The target is a bacterial acylphosphatase.

Target sequence: MDLERRQVFYSGRVQGVGFRYTTRKIANNYAVTGFVQNLPDGRVELNVEGTTEELQAFLQAIDERLANCIRSTAVDRRPPTGEFHTFRIRH

Starting binder sequence: SPEEEVSERKVALIAHNLAEAFSSPEDKRRLAELAERLAELSPEERERRFPALAREIFPPESAEVLVEANEDEPKLMAESVARAVALQ

This is the structural model for those sequences.
């Protein structure tokens, strides 16, 4: 299995609006692992692993569902670690 | 069904990551023992008994990794463990 990892930062009205909870629920429909968390600077950070196809579909679903909250998105490719077994909200 | 297909892809991913994380000779033996113990149980009992079995078989730090995964995916873990053993 060829895994990839994306580190994604969301800016906008993304904290205090159910963003992390909604992202966690979206993840139920995709074979992805990792976490989503709030950052002290007001952004939301997502670290997610999966196959290319799963990641592309998962990130597209987030963009579509939460478009009204997101002002900008920064995506960085990272080496996969396989360290996650599920997808969780990190506090 | 679409739901079964997602579940199958999740099982494949969880199994892959378990096989990578629990790759020492001792961990392979422990995963095989866990898979065997779960196979003796009904599907309903597999979900319920998984945390206690993981804690019985694995050291505390490793057991908690498995217990946390079971909290998140209680219906998928028995098959995921069995498949991880098959990958090894």
């Amino acid at each position: 299995m060829d895994l990839e990892r994306r580190q994604v930062f969301y800016s906008g009205r993304v904290q205090g609006v159910g963003f992390r909870y909604t992202t966690r629920k979206i993840a139920n429909n995709y074979a992805v692992t990792g976490f989503v968390q709030n950052l002290p600077d007001g952004r939301v950070e997502l670290n997610v692993e999966g196959t290319t196809e799963e990641l592309q579909a998962f990130l597209q679903a987030i963009d579509e569902r939460l478009a009204n909250c997101i002002r900008s998105t920064a995506v960085d490719r990272r080496p996969p670690t396989g360290e996650f077994h599920t997808f969780r909200i990190r506090h | 069904s679409p739901e079964e297909e997602v579940s199958e892809r999740k099982v494949a991913l969880i199994a892959h990551n378990l096989a990578e994380a629990f790759s020492s000779p001792e961990d392979k033996r422990r995963l095989a023992e866990l898979a065997e113990r779960l196979a003796e149980l009904s599907p309903e009992e597999r979900e319920r008994r998984f945390p206690a079995l993981a804690r019985e078989i694995f050291p505390p730090e490793s057991a908690e990794v498995l217990v946390e995964a079971n909290e998140d995916e209680p219906k998928l873990m028995a098959e995921s463990v069995a498949r991880a053993v098959a990958l090894q």

All structures and binding effects described here are computed predictions, and only experiments could confirm them.

Q: The first round changes the starting binder, which is the template until a better design replaces it. What does Glu68Phe + Ala69Glu do?

A: The variant is expected to be a weaker binder, and it has no reliable predicted pose. In the binder's fourth helix, Glu68 forms a salt bridge with target Arg88, which phenylalanine cannot keep. Ala69 only grazes target His85 and Thr86, where a larger, charged side chain may fit poorly.

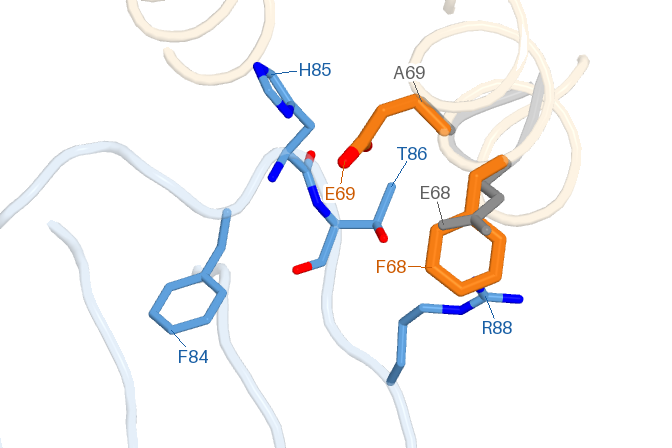
Ala69Glu + Glu68Phe overlaid on the template's pose near Phe84, His85, Thr86 and Arg88, with old side chains gray, new ones orange and target residues blue. Each close-up shows one of several predicted models, with close polar atoms joined by dashes; the discussion ignores those that don't recur across predictions.

Q: How does Leu13Met + Val65Ser compare with the template?

A: Weaker binding is predicted, with no clear placement on the target. Leu13, in the binder's first helix, rests against target Met1, Leu3, Ala31, Val32 and Thr33. Flexible methionine may fill this largely nonpolar patch less snugly, though serine also removes Val65's light touch on target His85.

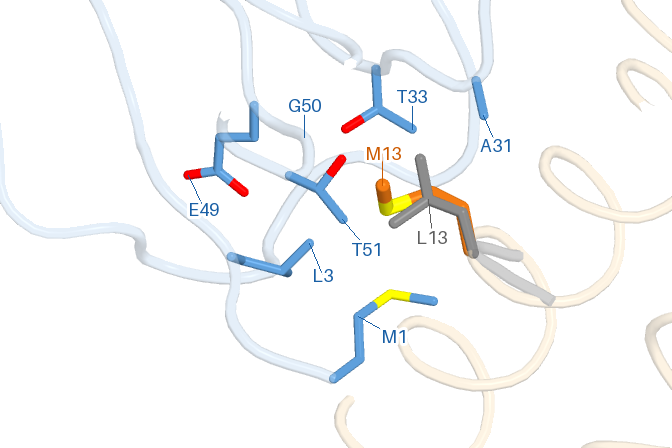
Leu13Met beside target Met1, Leu3, Ala31 and Thr33.

Q: What if the changes are Leu13Met + Ala21Arg?

A: This too is expected to be a weaker binder, and its pose is uncertain. Binder Ala21, which skims target His85, becomes long and charged. Methionine is common to this round and the previous one, which casts suspicion on it without isolating its effect.

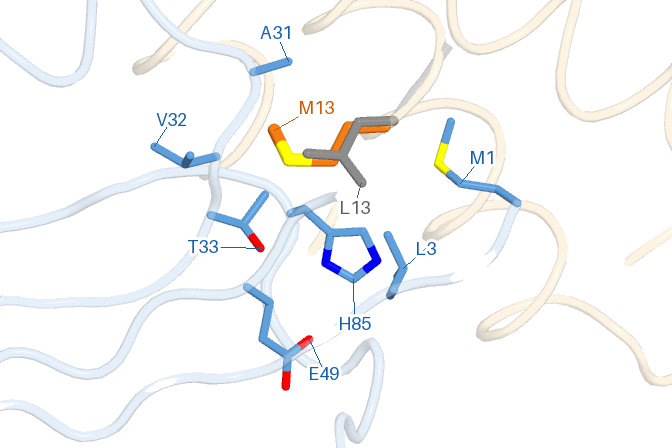
Leu13Met overlaid on the template's pose, near target Met1, Leu3, Ala31, Val32 and Thr33.

Q: What follows from Leu13Phe + Leu18Ile?

A: Predicted binding weakens, and no dependable pose emerges. Both side chains stay hydrophobic, but their shapes differ. A rigid ring may sit awkwardly in Leu13's patch, while isoleucine, branched nearer the backbone, may miss Leu18's contact with target His85.

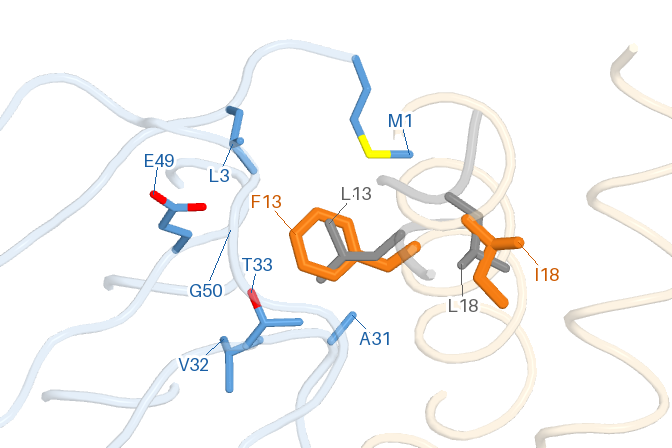
Leu13Phe + Leu18Ile with target Met1, Leu3, Ala31, Val32 and Thr33.

Q: How does the binder respond to Ala12Pro + Asn17Pro?

A: It is expected to bind more weakly and cannot be placed with confidence. Ala12 only brushes target Met1, but Asn17 lies against target Gly82 and hydrogen-bonds to the backbone of Phe84. Proline cannot donate that bond, and both prolines probably distort the first helix.

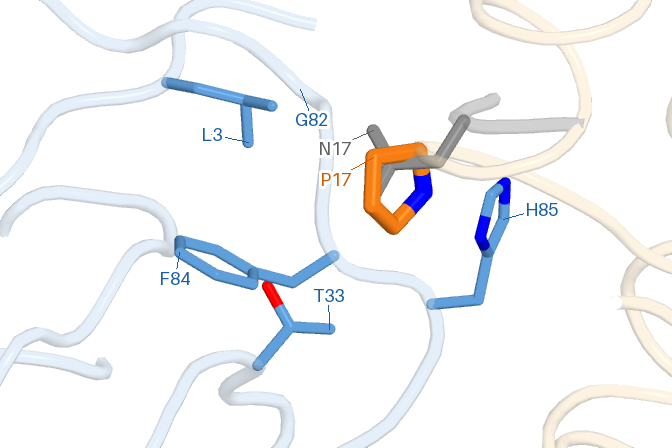
Asn17Pro overlaid on the template's pose, near target Gly82, Phe84 and His85.

Q: What is the effect of Val6Leu + Ala12Arg?

A: The result is expected to be a much stronger binder and becomes the template. Val6 touches target Asn29, whereas the longer leucine also reaches Tyr30, a plausible gain in nonpolar packing. Arg12, like alanine, hardly meets target Met1. Elsewhere, the backbone of binder Glu68 gains a hydrogen bond to target Arg88, and binder Lys10 loses its packing against Asn28. Leucine offers the more visible explanation, but it is not tested alone.

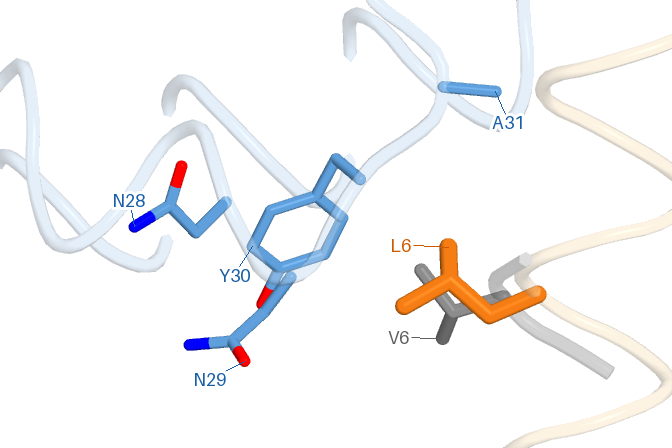
Val6Leu beside target Asn28, Asn29, Tyr30 and Ala31.

Q: On this template, what does His16Arg + Glu68Tyr do?

A: A much weaker binder is expected, with no trustworthy pose. His16 lies against target Met1 and Leu3, nonpolar neighbors that may suit a compact ring better than a long, charged chain. Tyr68 also removes the acidic group near target Arg88. Either change could be responsible.

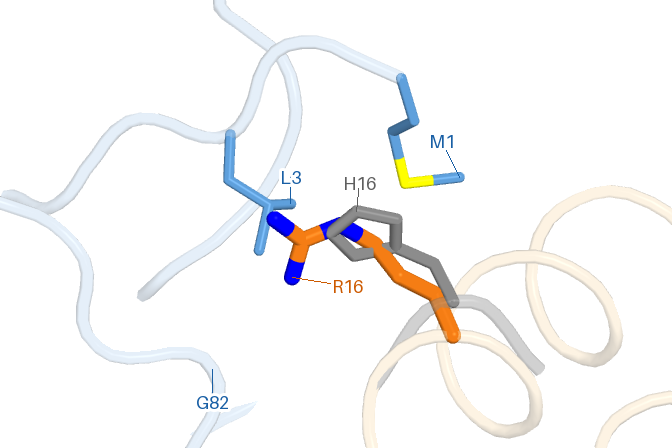
His16Arg near target Met1, Leu3 and Gly82.

Q: How does Arg12Lys + Pro60Glu fare?

A: It is expected to be a weaker binder. Lysine keeps arginine's charge and its faint contact with target Met1, and neither residue at binder position 60 steadily touches the target. The hydrogen bond from Glu68's backbone to target Arg88 disappears, but the changed residues' own contacts do not explain the result.

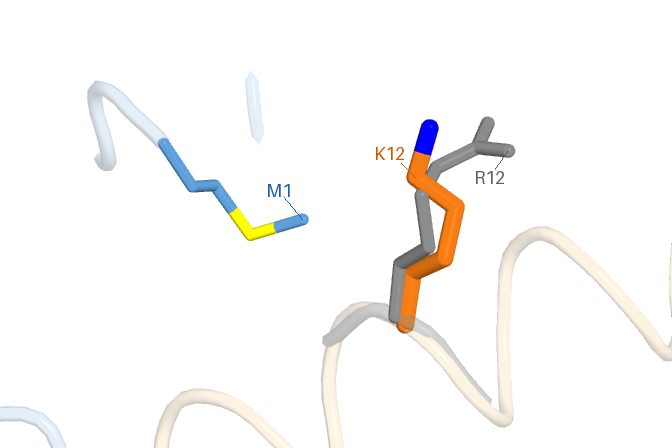
Arg12Lys beside target Met1.

Q: What happens with Glu61Ser + Asp72Asn?

A: Stronger binding is predicted, and both changes enter the template. Binder position 61 makes no lasting target contact either way. Asp72 has a salt bridge with target Arg88 and a hydrogen bond to Thr86; neutral asparagine gives these up, stays against Thr86 and hydrogen-bonds to Arg24.

Binder Val65 now rests on target His85, and Glu68 on Thr86. Contacts lost are binder Asn17 with Gly82, Leu18's packing with His85, and Glu68's backbone bond to Arg88. The fourth helix may settle more favorably, and position 72 evidently can do without a charge.

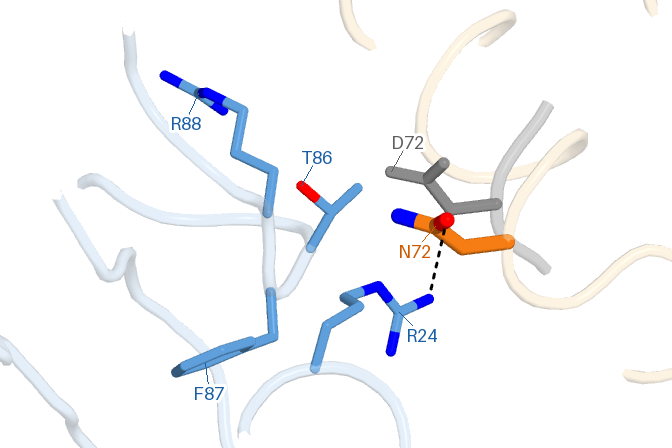
Asp72Asn among target Arg24, Thr86, Phe87 and Arg88.

Q: What comes of Leu6Val + Arg9Ile?

A: This variant is expected to be a far weaker binder, and its position on the target is unresolved. Valine restores the shorter side chain that did not reach target Tyr30, while isoleucine cannot replace Arg9's salt bridge with target Glu54. Losing both probably loosens this end of the first helix.

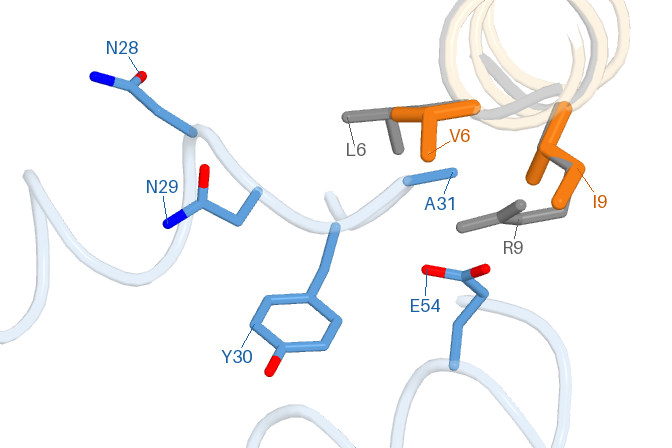
Leu6Val + Arg9Ile overlaid on the template's pose, near target Asn29, Tyr30 and Glu54.

Q: What does Ala21Tyr + Glu68Trp bring?

A: Predicted affinity falls. Tyr21 makes fuller contact with target His85 than alanine does, and Trp68 lies against target Arg88. However, Glu68's salt bridge with Arg88 and its contact with Thr86 are gone, suggesting that aromatic packing does not make up for the charge pairing.

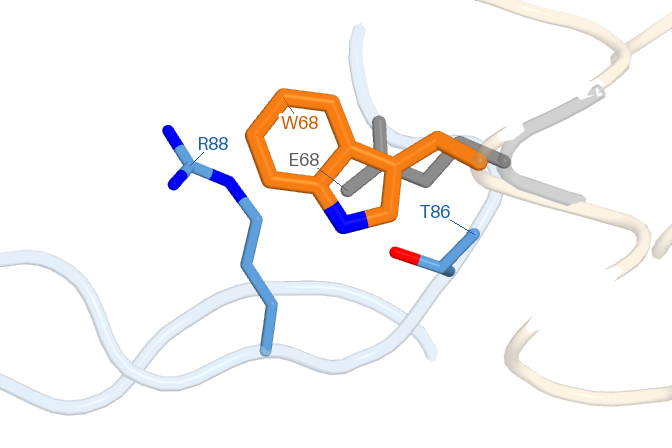
Glu68Trp beside target Thr86 and Arg88.

Q: What does Leu13Phe + Leu18Ile do on the current template?

A: Once more, a weaker binder is expected. Phe13 keeps leucine's contacts with target Leu3, Ala31, Val32 and Thr33 and adds Gly50, while Ile18 loses a marginal touch on His85. Binder Leu6 leaves Tyr30, Arg9 packs less against Glu54, and Asn17 loses its bond to the Phe84 backbone. The larger ring may displace the helix, at a cost to its neighbors.

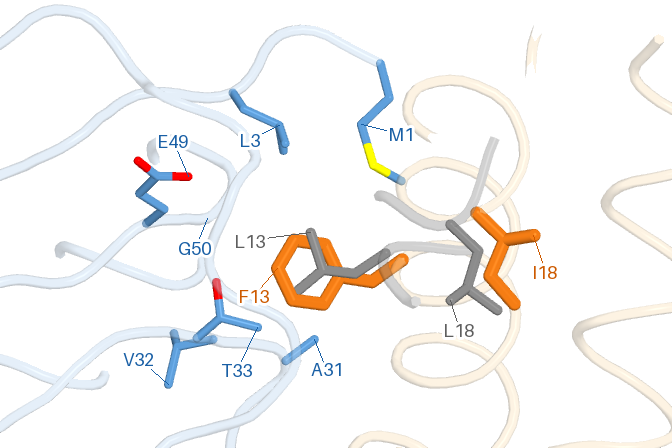
Leu13Phe + Leu18Ile near target Leu3, Ala31, Val32, Thr33 and Gly50.

Q: How does Ser23Arg + Asn72Gln perform?

A: It is expected to be a stronger binder, so it is the next template. Position 23, in a binder loop, has no stable target contact before or after. Gln72 keeps asparagine's hydrogen bond to target Arg24 and its contact with Thr86, and adds a bond to the backbone of Phe87. The amide's extra reach may help, although an indirect effect of Arg23 cannot be excluded.

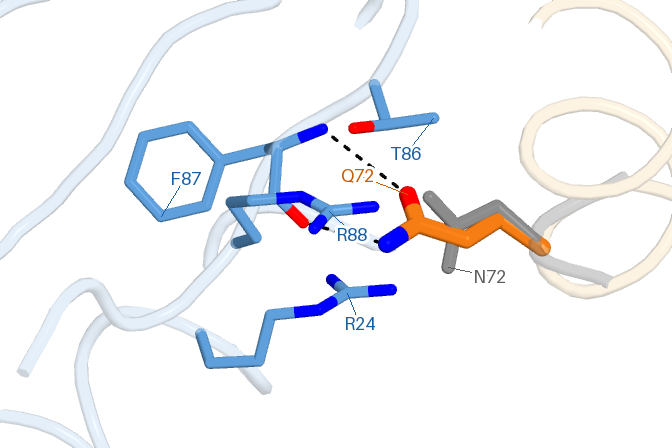
Asn72Gln with target Arg24, Thr86, Phe87 and Arg88.

Q: What is the outcome of Lys10Leu + Gln72Tyr?

A: Binding is predicted to be much weaker, with no convincing pose. Binder Lys10 hydrogen-bonds to the backbone of target Asn28 and touches Ala31, and leucine's side chain cannot form that bond. Bulky tyrosine is unlikely to reproduce Gln72's bonds to target Arg24 and Phe87, so both helices probably lose polar anchors.

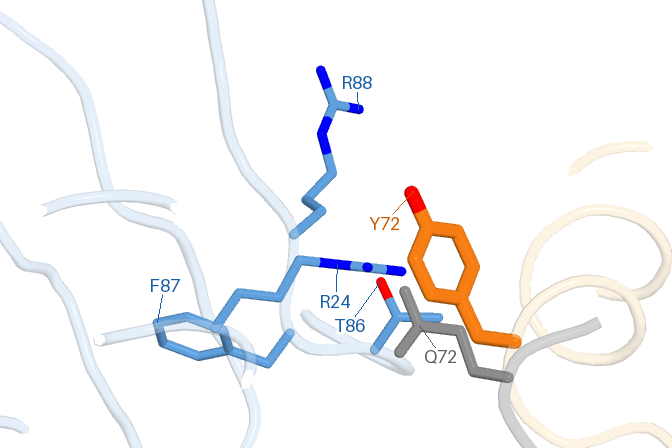
Gln72Tyr near target Arg24, Thr86, Phe87 and Arg88.

Q: Where does Ile14Tyr + Glu20Lys leave the design?

A: A stronger binder is expected, and the pair is carried forward. Neither original residue, both in the first helix, holds a steady contact with the target. Tyr14 now reaches target Thr33, and Lys20 donates a hydrogen bond to the backbone of Thr81, which a charged glutamate cannot do. Binder Asn17 also regains contact with target Gly82. Either change could help by widening the interface.

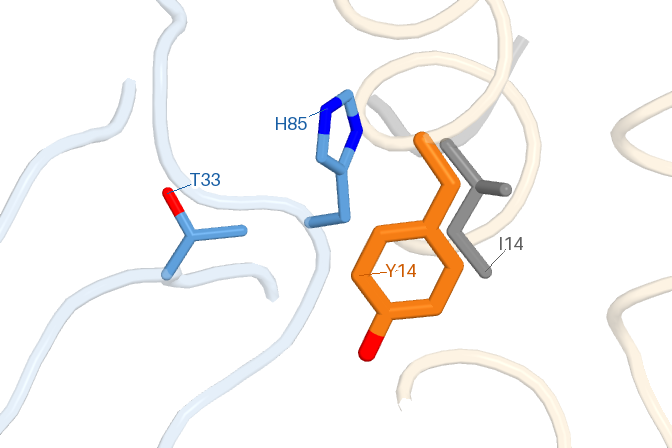
Ile14Tyr near target Thr33 and His85.

Q: What results from Arg12Pro + Leu18Met?

A: The variant is expected to be a weaker binder. Binder position 12 still only grazes target Met1, and position 18 still only grazes His85, so the contacts offer no explanation. Proline within the first helix may strain it.

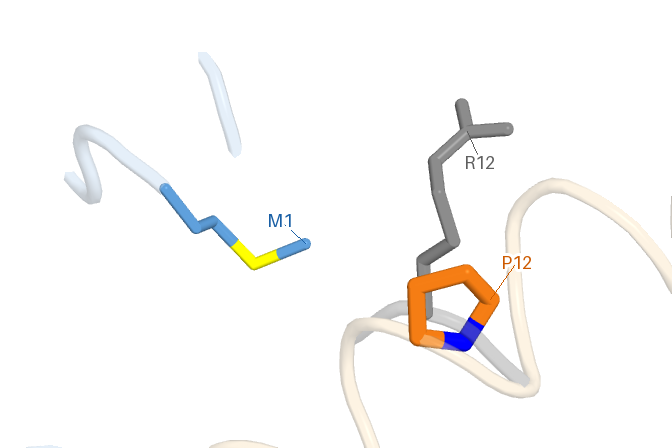
Arg12Pro beside target Met1.

Q: How does Leu6Trp + Glu68Asp compare?

A: Weaker binding is expected. Trp6 touches target Asn29 but, despite its size, loses Tyr30. The shorter Asp68 keeps the salt bridge with target Arg88 without glutamate's packing against it. Binder Lys10 gains contact with Tyr30 and Glu73 with Thr86, while His16 loses Leu3. Shape and reach seem to matter beyond hydrophobicity and charge.

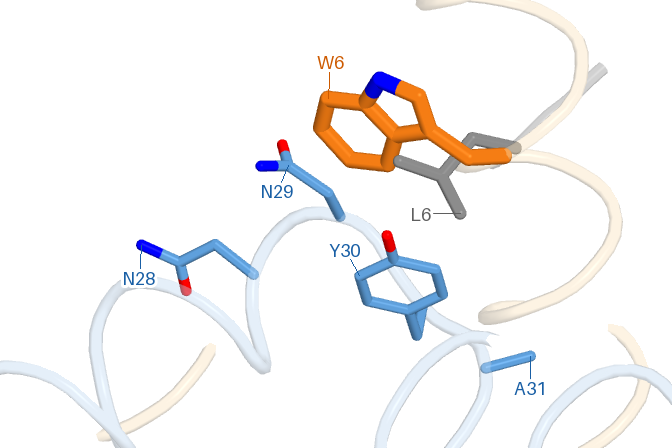
Leu6Trp with target Asn28, Asn29, Tyr30 and Ala31.

Q: What does Leu13Val + Ala69Tyr do?

A: It is expected to make a weaker binder. The smaller Val13 touches target Met1 but gives up Leu3, Ala31, Val32 and Thr33. Tyr69 goes well beyond alanine's light contact, lying against target Phe84, His85 and Thr86 and bonding to the His85 backbone.

Binder Leu18 and Val65 also reach Phe84. Gln72 trades its hydrogen bond to Arg24 for one to Thr86, and Asn17 loses its hold on Gly82 and Phe84. The gains along this target loop apparently do not offset the lost anchors.

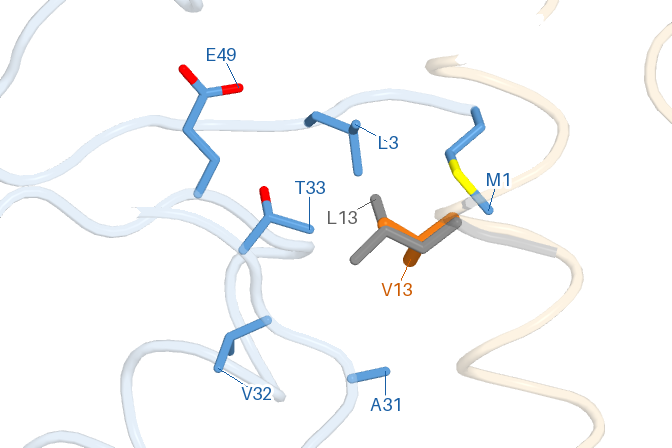
Leu13Val near target Met1, Leu3, Ala31, Val32 and Thr33.

Q: What is the effect of Ala21Leu + Gln72Asn?

A: The prediction is a weaker binder. Leu21 skims target Gly82 and Glu83 as well as His85, without settling against them. Asn72 keeps glutamine's bond to target Arg24 and its contact with Thr86, and even adds a hydrogen bond to Thr86. These contacts do not explain the decline, though it agrees with the earlier hint in favor of glutamine.

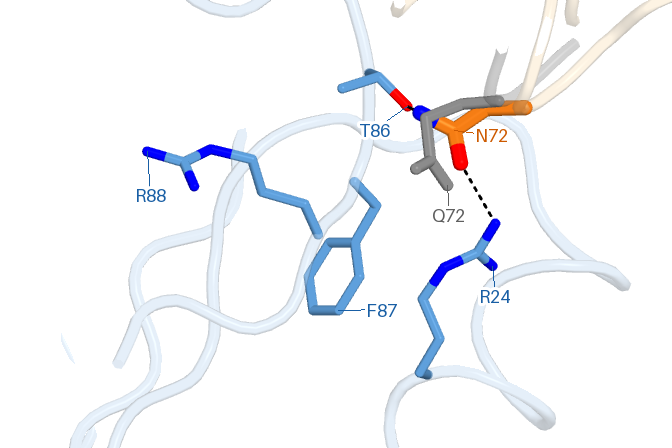
Gln72Asn among target Arg24, Thr86, Phe87 and Arg88.

The best design overall is the template established by Ile14Tyr + Glu20Lys. Relative to the start, it carries Val6Leu + Ala12Arg + Ile14Tyr + Glu20Lys + Ser23Arg + Glu61Ser + Asp72Gln. It is expected to be a much stronger binder, and its interface is modelled with confidence.

Final binder sequence: SPEEELSERKVRLYAHNLAKAFRSPEDKRRLAELAERLAELSPEERERRFPALAREIFPPSSAEVLVEANEQEPKLMAESVARAVALQ

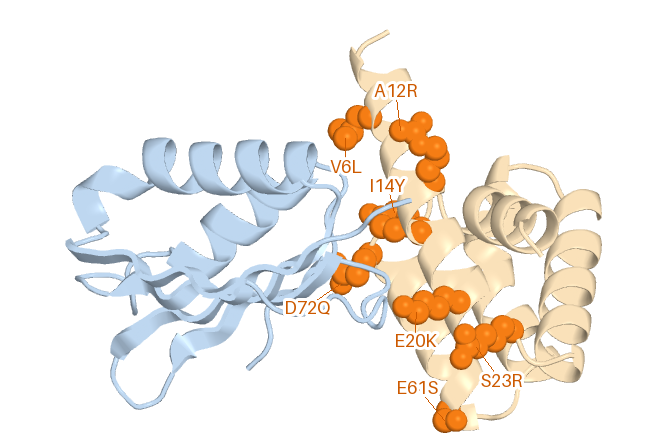
The final complex, with the target pale blue, the binder pale orange and side chains that differ from the start as orange spheres.

Q: What does this target want from a binder?

A: The predictions favor an interface carried by the first and fourth helices, though paired changes leave individual contributions uncertain. In the first helix, they favor leucine at binder position 6, against target Asn29 and Tyr30, and at 13, against Leu3, Ala31, Val32 and Thr33. His16 covers target Met1 and Leu3, and Tyr14 extends the packing at Thr33. Around these, binder Arg9 pairs with target Glu54, while Lys10, Asn17 and Lys20 hydrogen-bond to the target backbone at Asn28, Phe84 and Thr81, respectively.

In the fourth helix, the predictions favor valine at 65 against target His85, glutamate at 68 to pair with Arg88, and a neutral amide at 72, preferably glutamine, to bond with Arg24 and rest on Thr86. Binder Arg12, Arg23 and Ser61 come with predicted improvements but have no clear role at the interface.

The predictions argue against prolines within the first helix, other hydrophobic shapes at 6 or 13, aromatic rings at 68 or 72, and nonpolar replacements for Arg9 or Lys10. Larger side chains at 21 and 69 appear only in variants predicted to bind more weakly, and added contacts tend not to pay when existing anchors are lost.